# Minibinder design against a Planctomycetaceae ribosomal subunit interface protein

Target sequence: MRVLCDIDKTLPTLVRPVAEQKTASKLDRFAESVEEVHVMVKDLNGPKGGIDTECQIRVRLRNMPPVIVQQRSESIGKALYNALERASRNVARSIEKQTQRLHGANRRLPRTA

Starting binder: NDYDNMSPEEKASMYFVLEYRELELEDLAKKIQASKDAKEVKEAAKKIFAGKEVTPEVLKEAERLLKIFRALL

Predicted complex (target, then binder):
């Protein structure tokens, strides 16, 4: 599982290593299905503005549509945390649907419209 | 007194790390409370989240609770 983090340079230095660590640990249980995770964290207001952070996570999955989540918050920690929670839930849901589809495919082969 | 010697950048990094950990601990407590599987773990979580103040003692106990929660999974 490859993890790529693009962190806005205006954000605190520790955001990158924490995002890398927490993304890897949060999605590790899905590693056999996850090809790549791209985490983007942007400061929408810059250093002098208020705090408005956007975290986008794109998860590329093997033989499944990608999972994309987007979370905005005035808190950097909340933006990252909530984005990772949503990504994990959506990846789990996609894997469960794929498992059910494979079982259905073995029992129900389309023959007629 | 190391906090007073930190640059604004170092303080912002520390605040981010502590906030992220607090969010993790709050989520763990909610999952334990909903599980109904381990009474002892639920009692420990209640002690950790009884106050709103995050102290070194609270953080240490929260780490112990995370180990217990992981063992239940």
């Amino acid at each position: 599982m490859r993890v790529l983090c693009d962190i806005d340079k205006t954000l605190p230095t520790l955001v990158r290593p924490v995002a890398e660590q927490k993304t890897a640990s949060k999605l590790d249980r899905f590693a056999e299905s996850v090809e790549e995770v791209h985490v983007m964290v942007k400061d929408l207001n810059g250093p002098k503005g208020g705090i408005d952070t956007e975290c986008q996570i794109r998860v590329r999955l093997r033989n499944m549509p990608p999972v994309i989540v987007q979370q905005r918050s005035e808190s950097i920690g909340k933006a990252l945390y909530n984005a990772l929670e949503r990504a994990s839930r959506n990846v789990a849901r996609s894997i469960e649907k794929q498992t059910q589809r494979l079982h259905g495919a073995n029992r129900r082969l389309p023959r007629t419209a | 007194n190391d906090y007073d010697n930190m640059s604004p950048e170092e303080k912002a990094s520390m605040y981010f790390v502590l906030e992220y950990r607090e969010l993790e601990l709050e989520d763990l407590a909610k999952k334990i409370q909903a599980s109904k599987d381990a009474k002892e773990v639920k009692e420990a979580a209640k002690k950790i989240f009884a106050g709103k103040e995050v102290t070194p003692e609270v953080l240490k106990e929260a780490e112990r609770l995370l180990k217990i929660f992981r063992a239940l999974l």

All structures and effects on binding described here were computed, not measured.

## 1. S13->K/F16->P

Introduced into the binder, S13->K/F16->P gave a predicted affinity that was severely compromised. In the binder's first helix, S13 had hydrogen-bonded to the backbone of target T13 and L14, and F16 had nestled against target L14, V15, V18, I76, G77 and L80. Proline removes that ring and disrupts helices, which may explain why no reliable complex emerged.

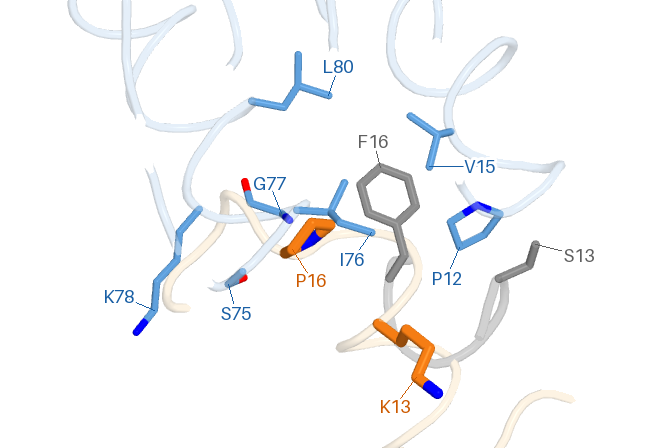
F16->P/S13->K overlaid on the parent's pose near target V15, I76 and L80, with old side chains gray, new ones orange and target residues blue. Each close-up shows one of several predicted models, with close polar atoms joined by dashes; the text follows the consensus of the predictions, so the two can differ.

## 2. V17->G/E24->D

The predicted effect of V17->G/E24->D on binding was a large reduction, leaving the binder's placement uncertain. V17 had touched target L14, while E24 had formed a salt bridge with target K22 and rested on Y81. Glycine offers no hydrophobic side chain, and aspartate may be too short for the bridge.

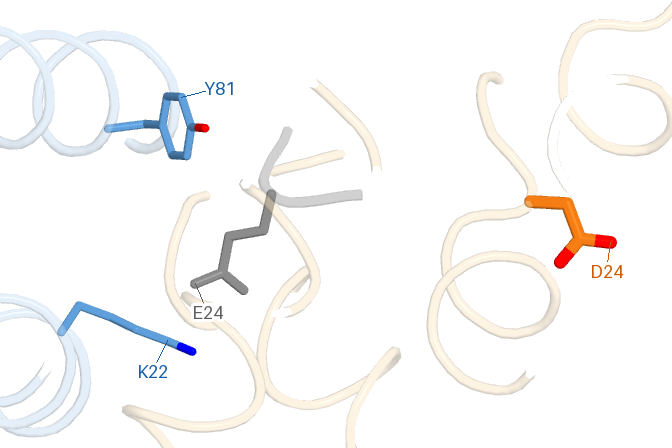
E24->D overlaid on the parent's pose beside target K22 and Y81.

## 3. E9->D/I32->L

Owing to E9->D/I32->L, the modelled complex strengthened, and this candidate became the parent. E9 had only grazed target P12, whereas D9 lay against target T13 and hydrogen-bonded to it, backbone included. Position 32 had no lasting target contact either way. The new bonds are a plausible cause, but neither substitution was tested alone.

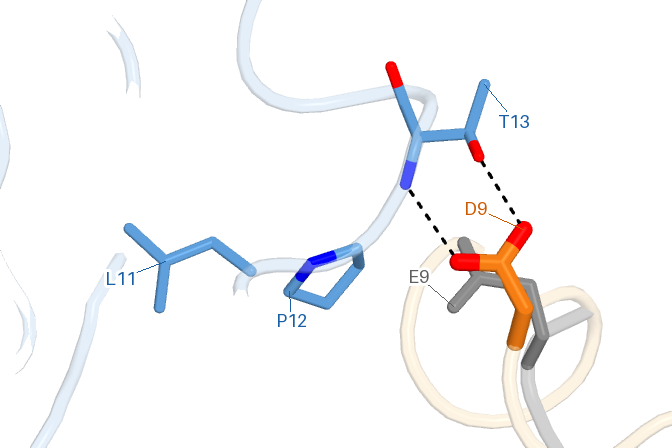
E9->D beside target L11, P12 and T13.

## 4. S13->V/D27->I

The S13->V/D27->I mutant was expected to bind far less avidly than the parent, and it yielded no dependable pose. Valine lacks the hydroxyl that serine can offer the target backbone. Isoleucine removed D27's charge from near target E85, but also could not replace its hydrogen bond to target Y81.

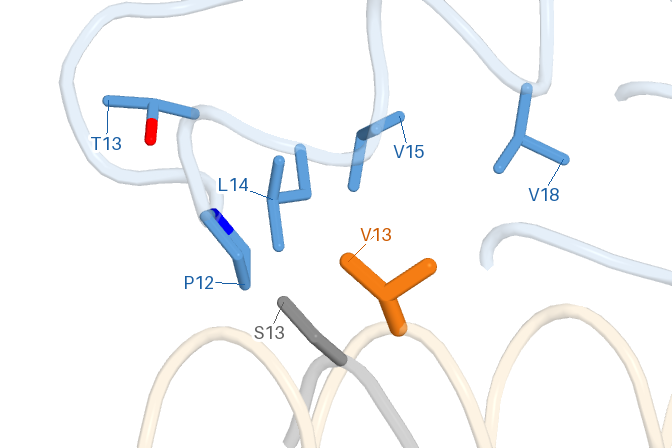
S13->V near target T13, L14 and V15.

## 5. Q33->E/K36->G/V54->Y

Against the parent, Q33->E/K36->G/V54->Y likely won on predicted binding and was carried forward. Position 33 in the first helix and loop positions 36 and 54 made no steady target contact before or after. The only new interaction put binder R21 near the like charge of target K22, so the contacts did not explain the gain.

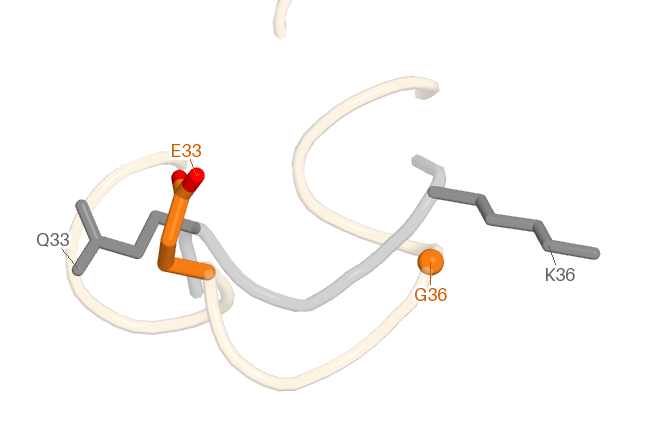
Q33->E/K36->G, with no target residue close enough to draw.

## 6. D9->S/L23->D/E24->K

Once in the binder, D9->S/L23->D/E24->K sharply lowered the computed affinity, and no convincing complex formed. D9 had bonded to target T13, and L23 had leaned on target K78 and Y81, where a carboxylate is a poor substitute for a hydrophobic group. Lysine at 24 would also repel E24's former partner, target K22.

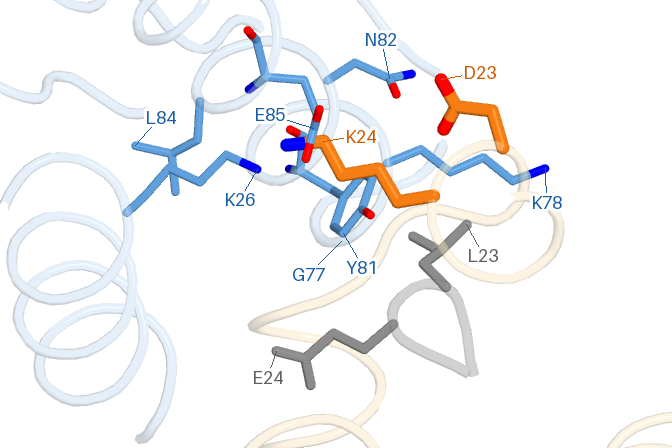
L23->D/E24->K overlaid on the parent's pose near target K26, K78 and Y81.

## 7. D9->V/Y20->R

Judged against the parent, the effect of D9->V/Y20->R was a steep drop in predicted binding, with the pose unresolved. Valine cannot reproduce D9's side-chain hydrogen bonding. Y20 had sat among target K22, G77, L80 and Y81, and arginine would replace its ring with a positive charge near that lysine.

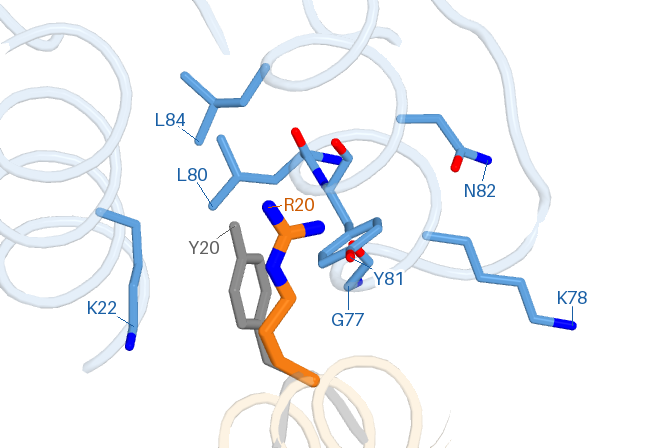
Y20->R overlaid on the parent's pose among target K22, G77, L80 and Y81.

## 8. D9->Q/A12->L

With D9->Q/A12->L, the modelled complex weakened greatly and lost any well-defined arrangement. Binder A12 had fitted against target P12, possibly leaving too little room for leucine. Glutamine also removed the carboxylate that had faced target T13, so either change could have been responsible.

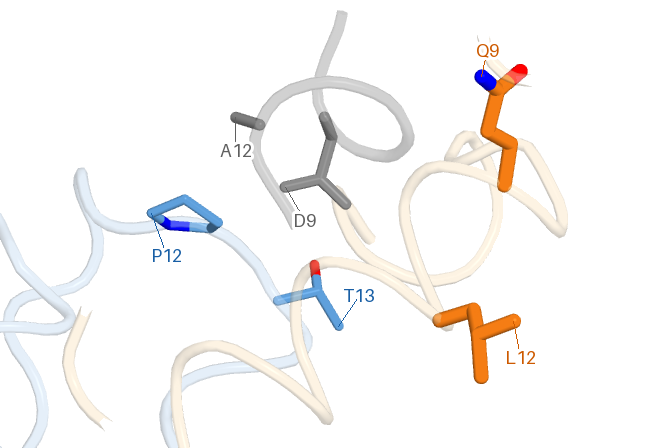
D9->Q/A12->L overlaid on the parent's pose beside target P12 and T13.

## 9. A12->P/E19->H

The A12->P/E19->H mutant was predicted to bind much less avidly than the parent and could not be placed reliably. Proline may have distorted the binder helix where A12 had met target P12. E19 had hydrogen-bonded to S75 in a target loop, a bond that histidine's different shape might not support.

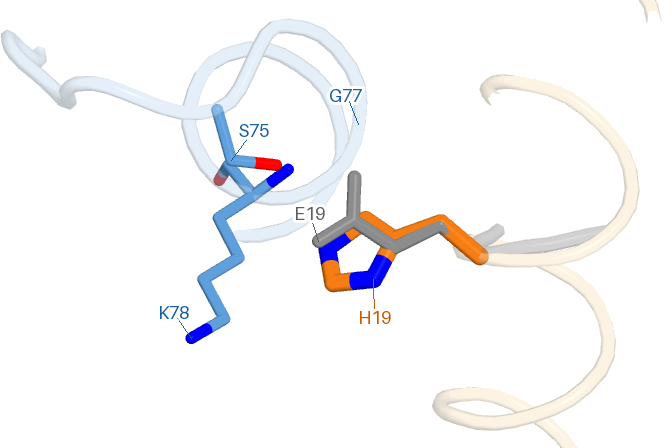
E19->H overlaid on the parent's pose near target S75, G77 and K78.

## 10. S13->Y/E19->H

Compared with the parent, S13->Y/E19->H likely lost by a wide margin in computed binding, with no trustworthy pose. Tyrosine has a hydroxyl, but its ring is probably too bulky for serine's place against target T13 and L14. Histidine again put the bond to target S75 at risk, and its share of the loss remained unknown.

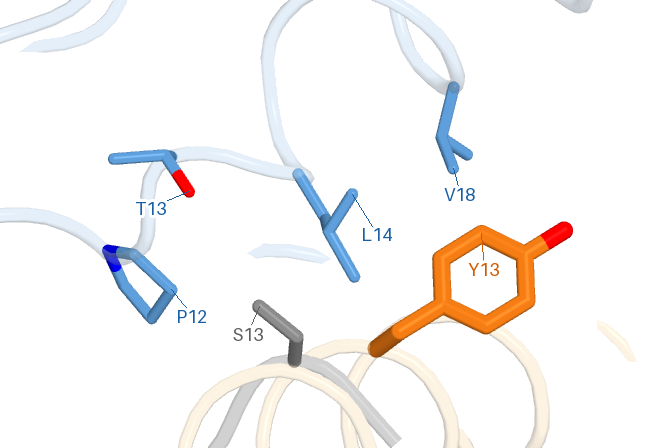
S13->Y near target P12, T13, L14 and V18.

## 11. Y15->R/L28->V

Introduced into the binder, Y15->R/L28->V improved the predicted affinity, making this candidate the parent. Both positions lay in the first helix, but neither the old nor the new residues held a contact with the target. Any benefit was presumably indirect.

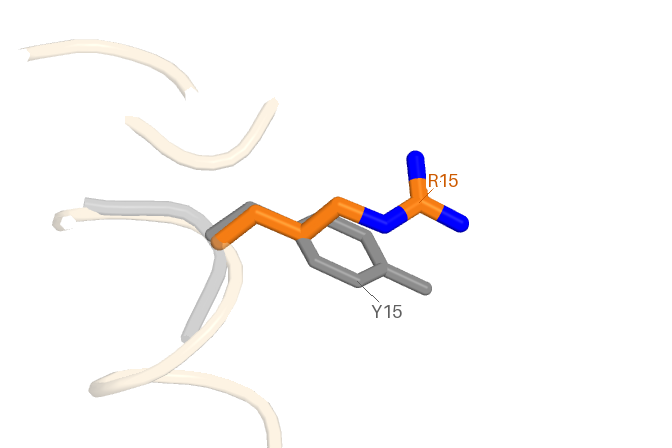
Y15->R, with no target residue within drawing range.

## 12. D9->T/E19->K

The computed effect of D9->T/E19->K on binding was a reduction. Threonine kept none of D9's contacts with target T13. Lysine gave up E19's hydrogen bond to target S75 and only brushed S75 and K78. The binder still docked, suggesting that these polar contacts helped without being essential.

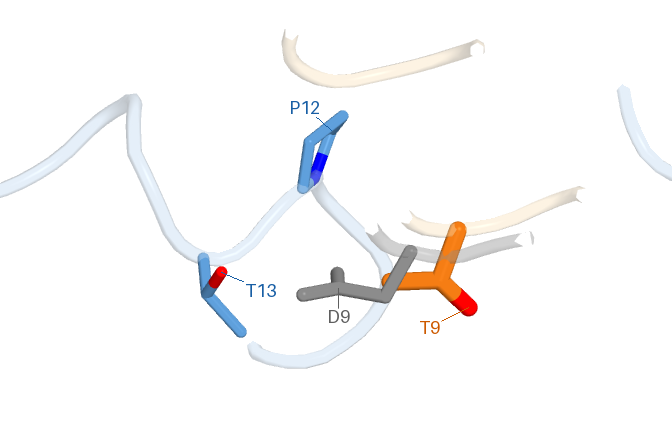
D9->T beside target P12 and T13.

## 13. S13->Q/E24->K

Owing to S13->Q/E24->K, the predicted complex weakened drastically, and its geometry became uncertain. Glutamine can hydrogen-bond but may be too long for serine's close approach to the backbone of target T13 and L14. As in candidate 6, lysine replaced the acidic partner of target K22 with a like charge.

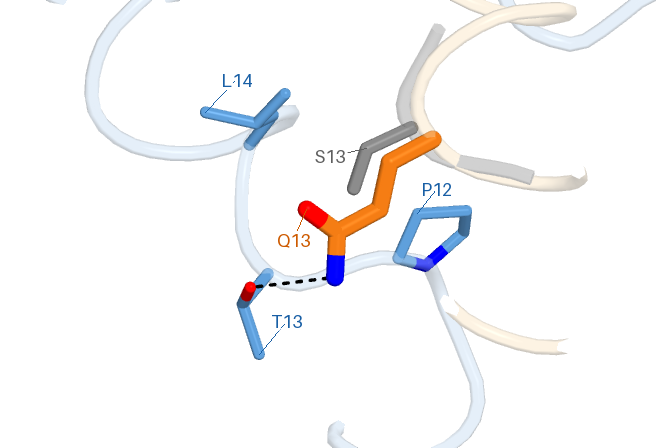
S13->Q near target P12, T13 and L14.

## 14. F16->D/V17->W

The F16->D/V17->W mutant was expected to bind far more weakly than the parent, and no credible pose was found. Aspartate would put a charge into the largely hydrophobic patch that F16 had covered, including target V15, I76 and L80. Tryptophan may also have crowded target L14, which V17 had touched.

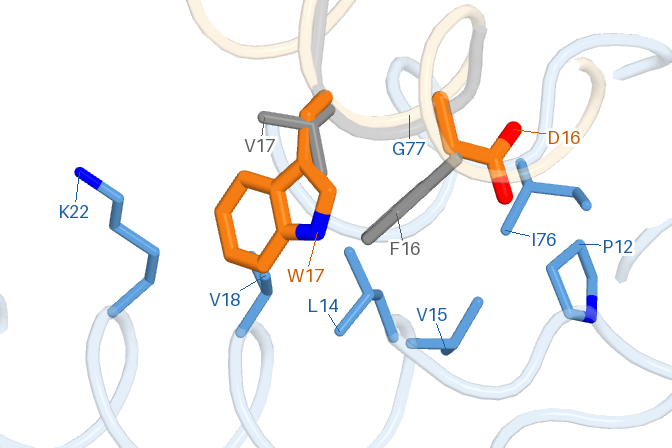
F16->D/V17->W overlaid on the parent's pose near target L14, V15, V18 and I76.

## 15. E22->R/E40->K

Against the parent, E22->R/E40->K likely won on modelled binding and became the new parent. The substitutions turned acidic residues basic in the binder's first and second helices. Neither position engaged the target consistently before or after, so the contacts left the gain unexplained.

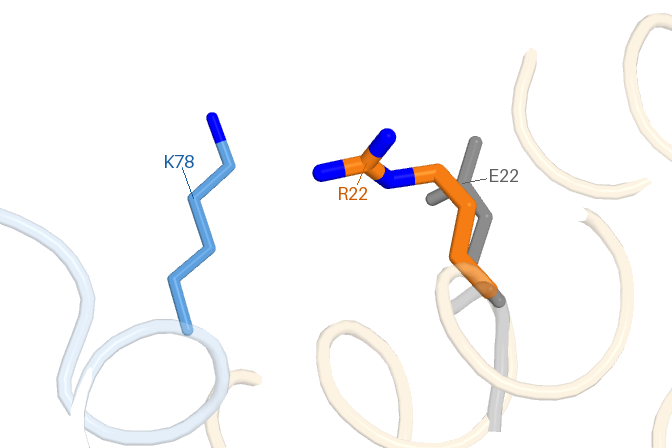
E22->R with target K78.

## 16. P8->A/A34->G/R70->E

Placed in the binder, P8->A/A34->G/R70->E left the predicted affinity roughly conserved, and the parent was retained. Positions 8 and 34 in the first helix and 70 in the third had no stable target contacts in either design, consistent with the neutral result.

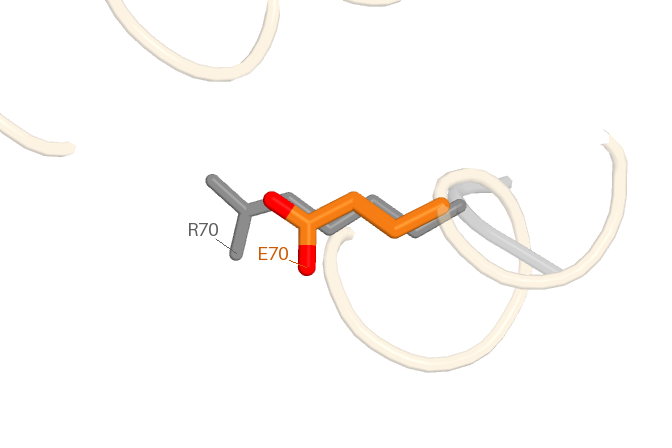
R70->E, with no target residue near enough to show.

## 17. D9->E/Y20->F

The predicted effect of D9->E/Y20->F on binding was about neutral, so the parent stayed. Glutamate kept D9's hydrogen bonds to target T13, although it had not made them in the starting binder. F20 retained contact with target K22, L80 and Y81 and traded G77 for L84, suggesting that the ring mattered more than the hydroxyl.

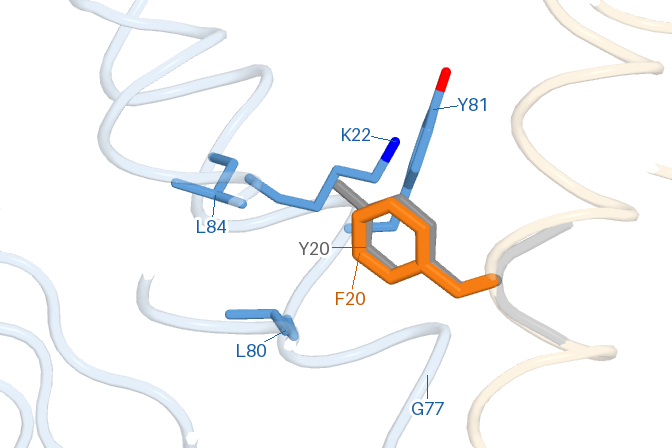
Y20->F among target K22, G77, L80, Y81 and L84.

## Final design

Candidate 15 was the best overall, with a confidently modelled interface and far better predicted binding than the start. It carried E9->D/Y15->R/E22->R/L28->V/I32->L/Q33->E/K36->G/E40->K/V54->Y. Of these positions, only 9 steadily contacted the target.

Final binder: NDYDNMSPDEKASMRFVLEYRRLELEDVAKKLEASGDAKKVKEAAKKIFAGKEYTPEVLKEAERLLKIFRALL

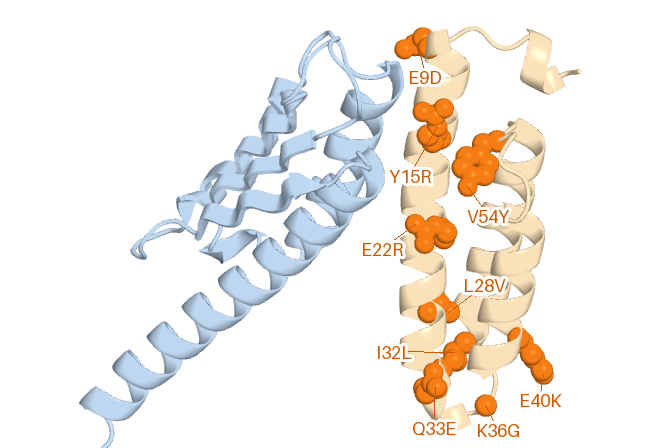
The whole final complex, with the target pale blue, the binder pale orange and side chains that differ from the start as orange spheres.

## What the target wants

The predictions favored one face of the binder's first helix, although substitutions always came in groups, so the needs of single positions are inferences. At its center, F16 covered the hydrophobic patch around target V15, I76 and L80, and tyrosine or phenylalanine at 20 met target K22, L80 and Y81. Flanking them, small A12 fitted target P12, V17 met target L14, and L23 met target K78 and Y81.

Among polar contacts, the predictions favored compact S13 against the backbone of target T13 and L14, and acidic residues at 9 for target T13, at 19 for target S75 and at 24 for target K22.

They disfavored candidates with proline at 12 or 16, larger residues at 12 or 13, glycine or tryptophan at 17, charges at 16, 20 or 23, or replacements for E19 or E24. Every predicted gain left the core of this face intact.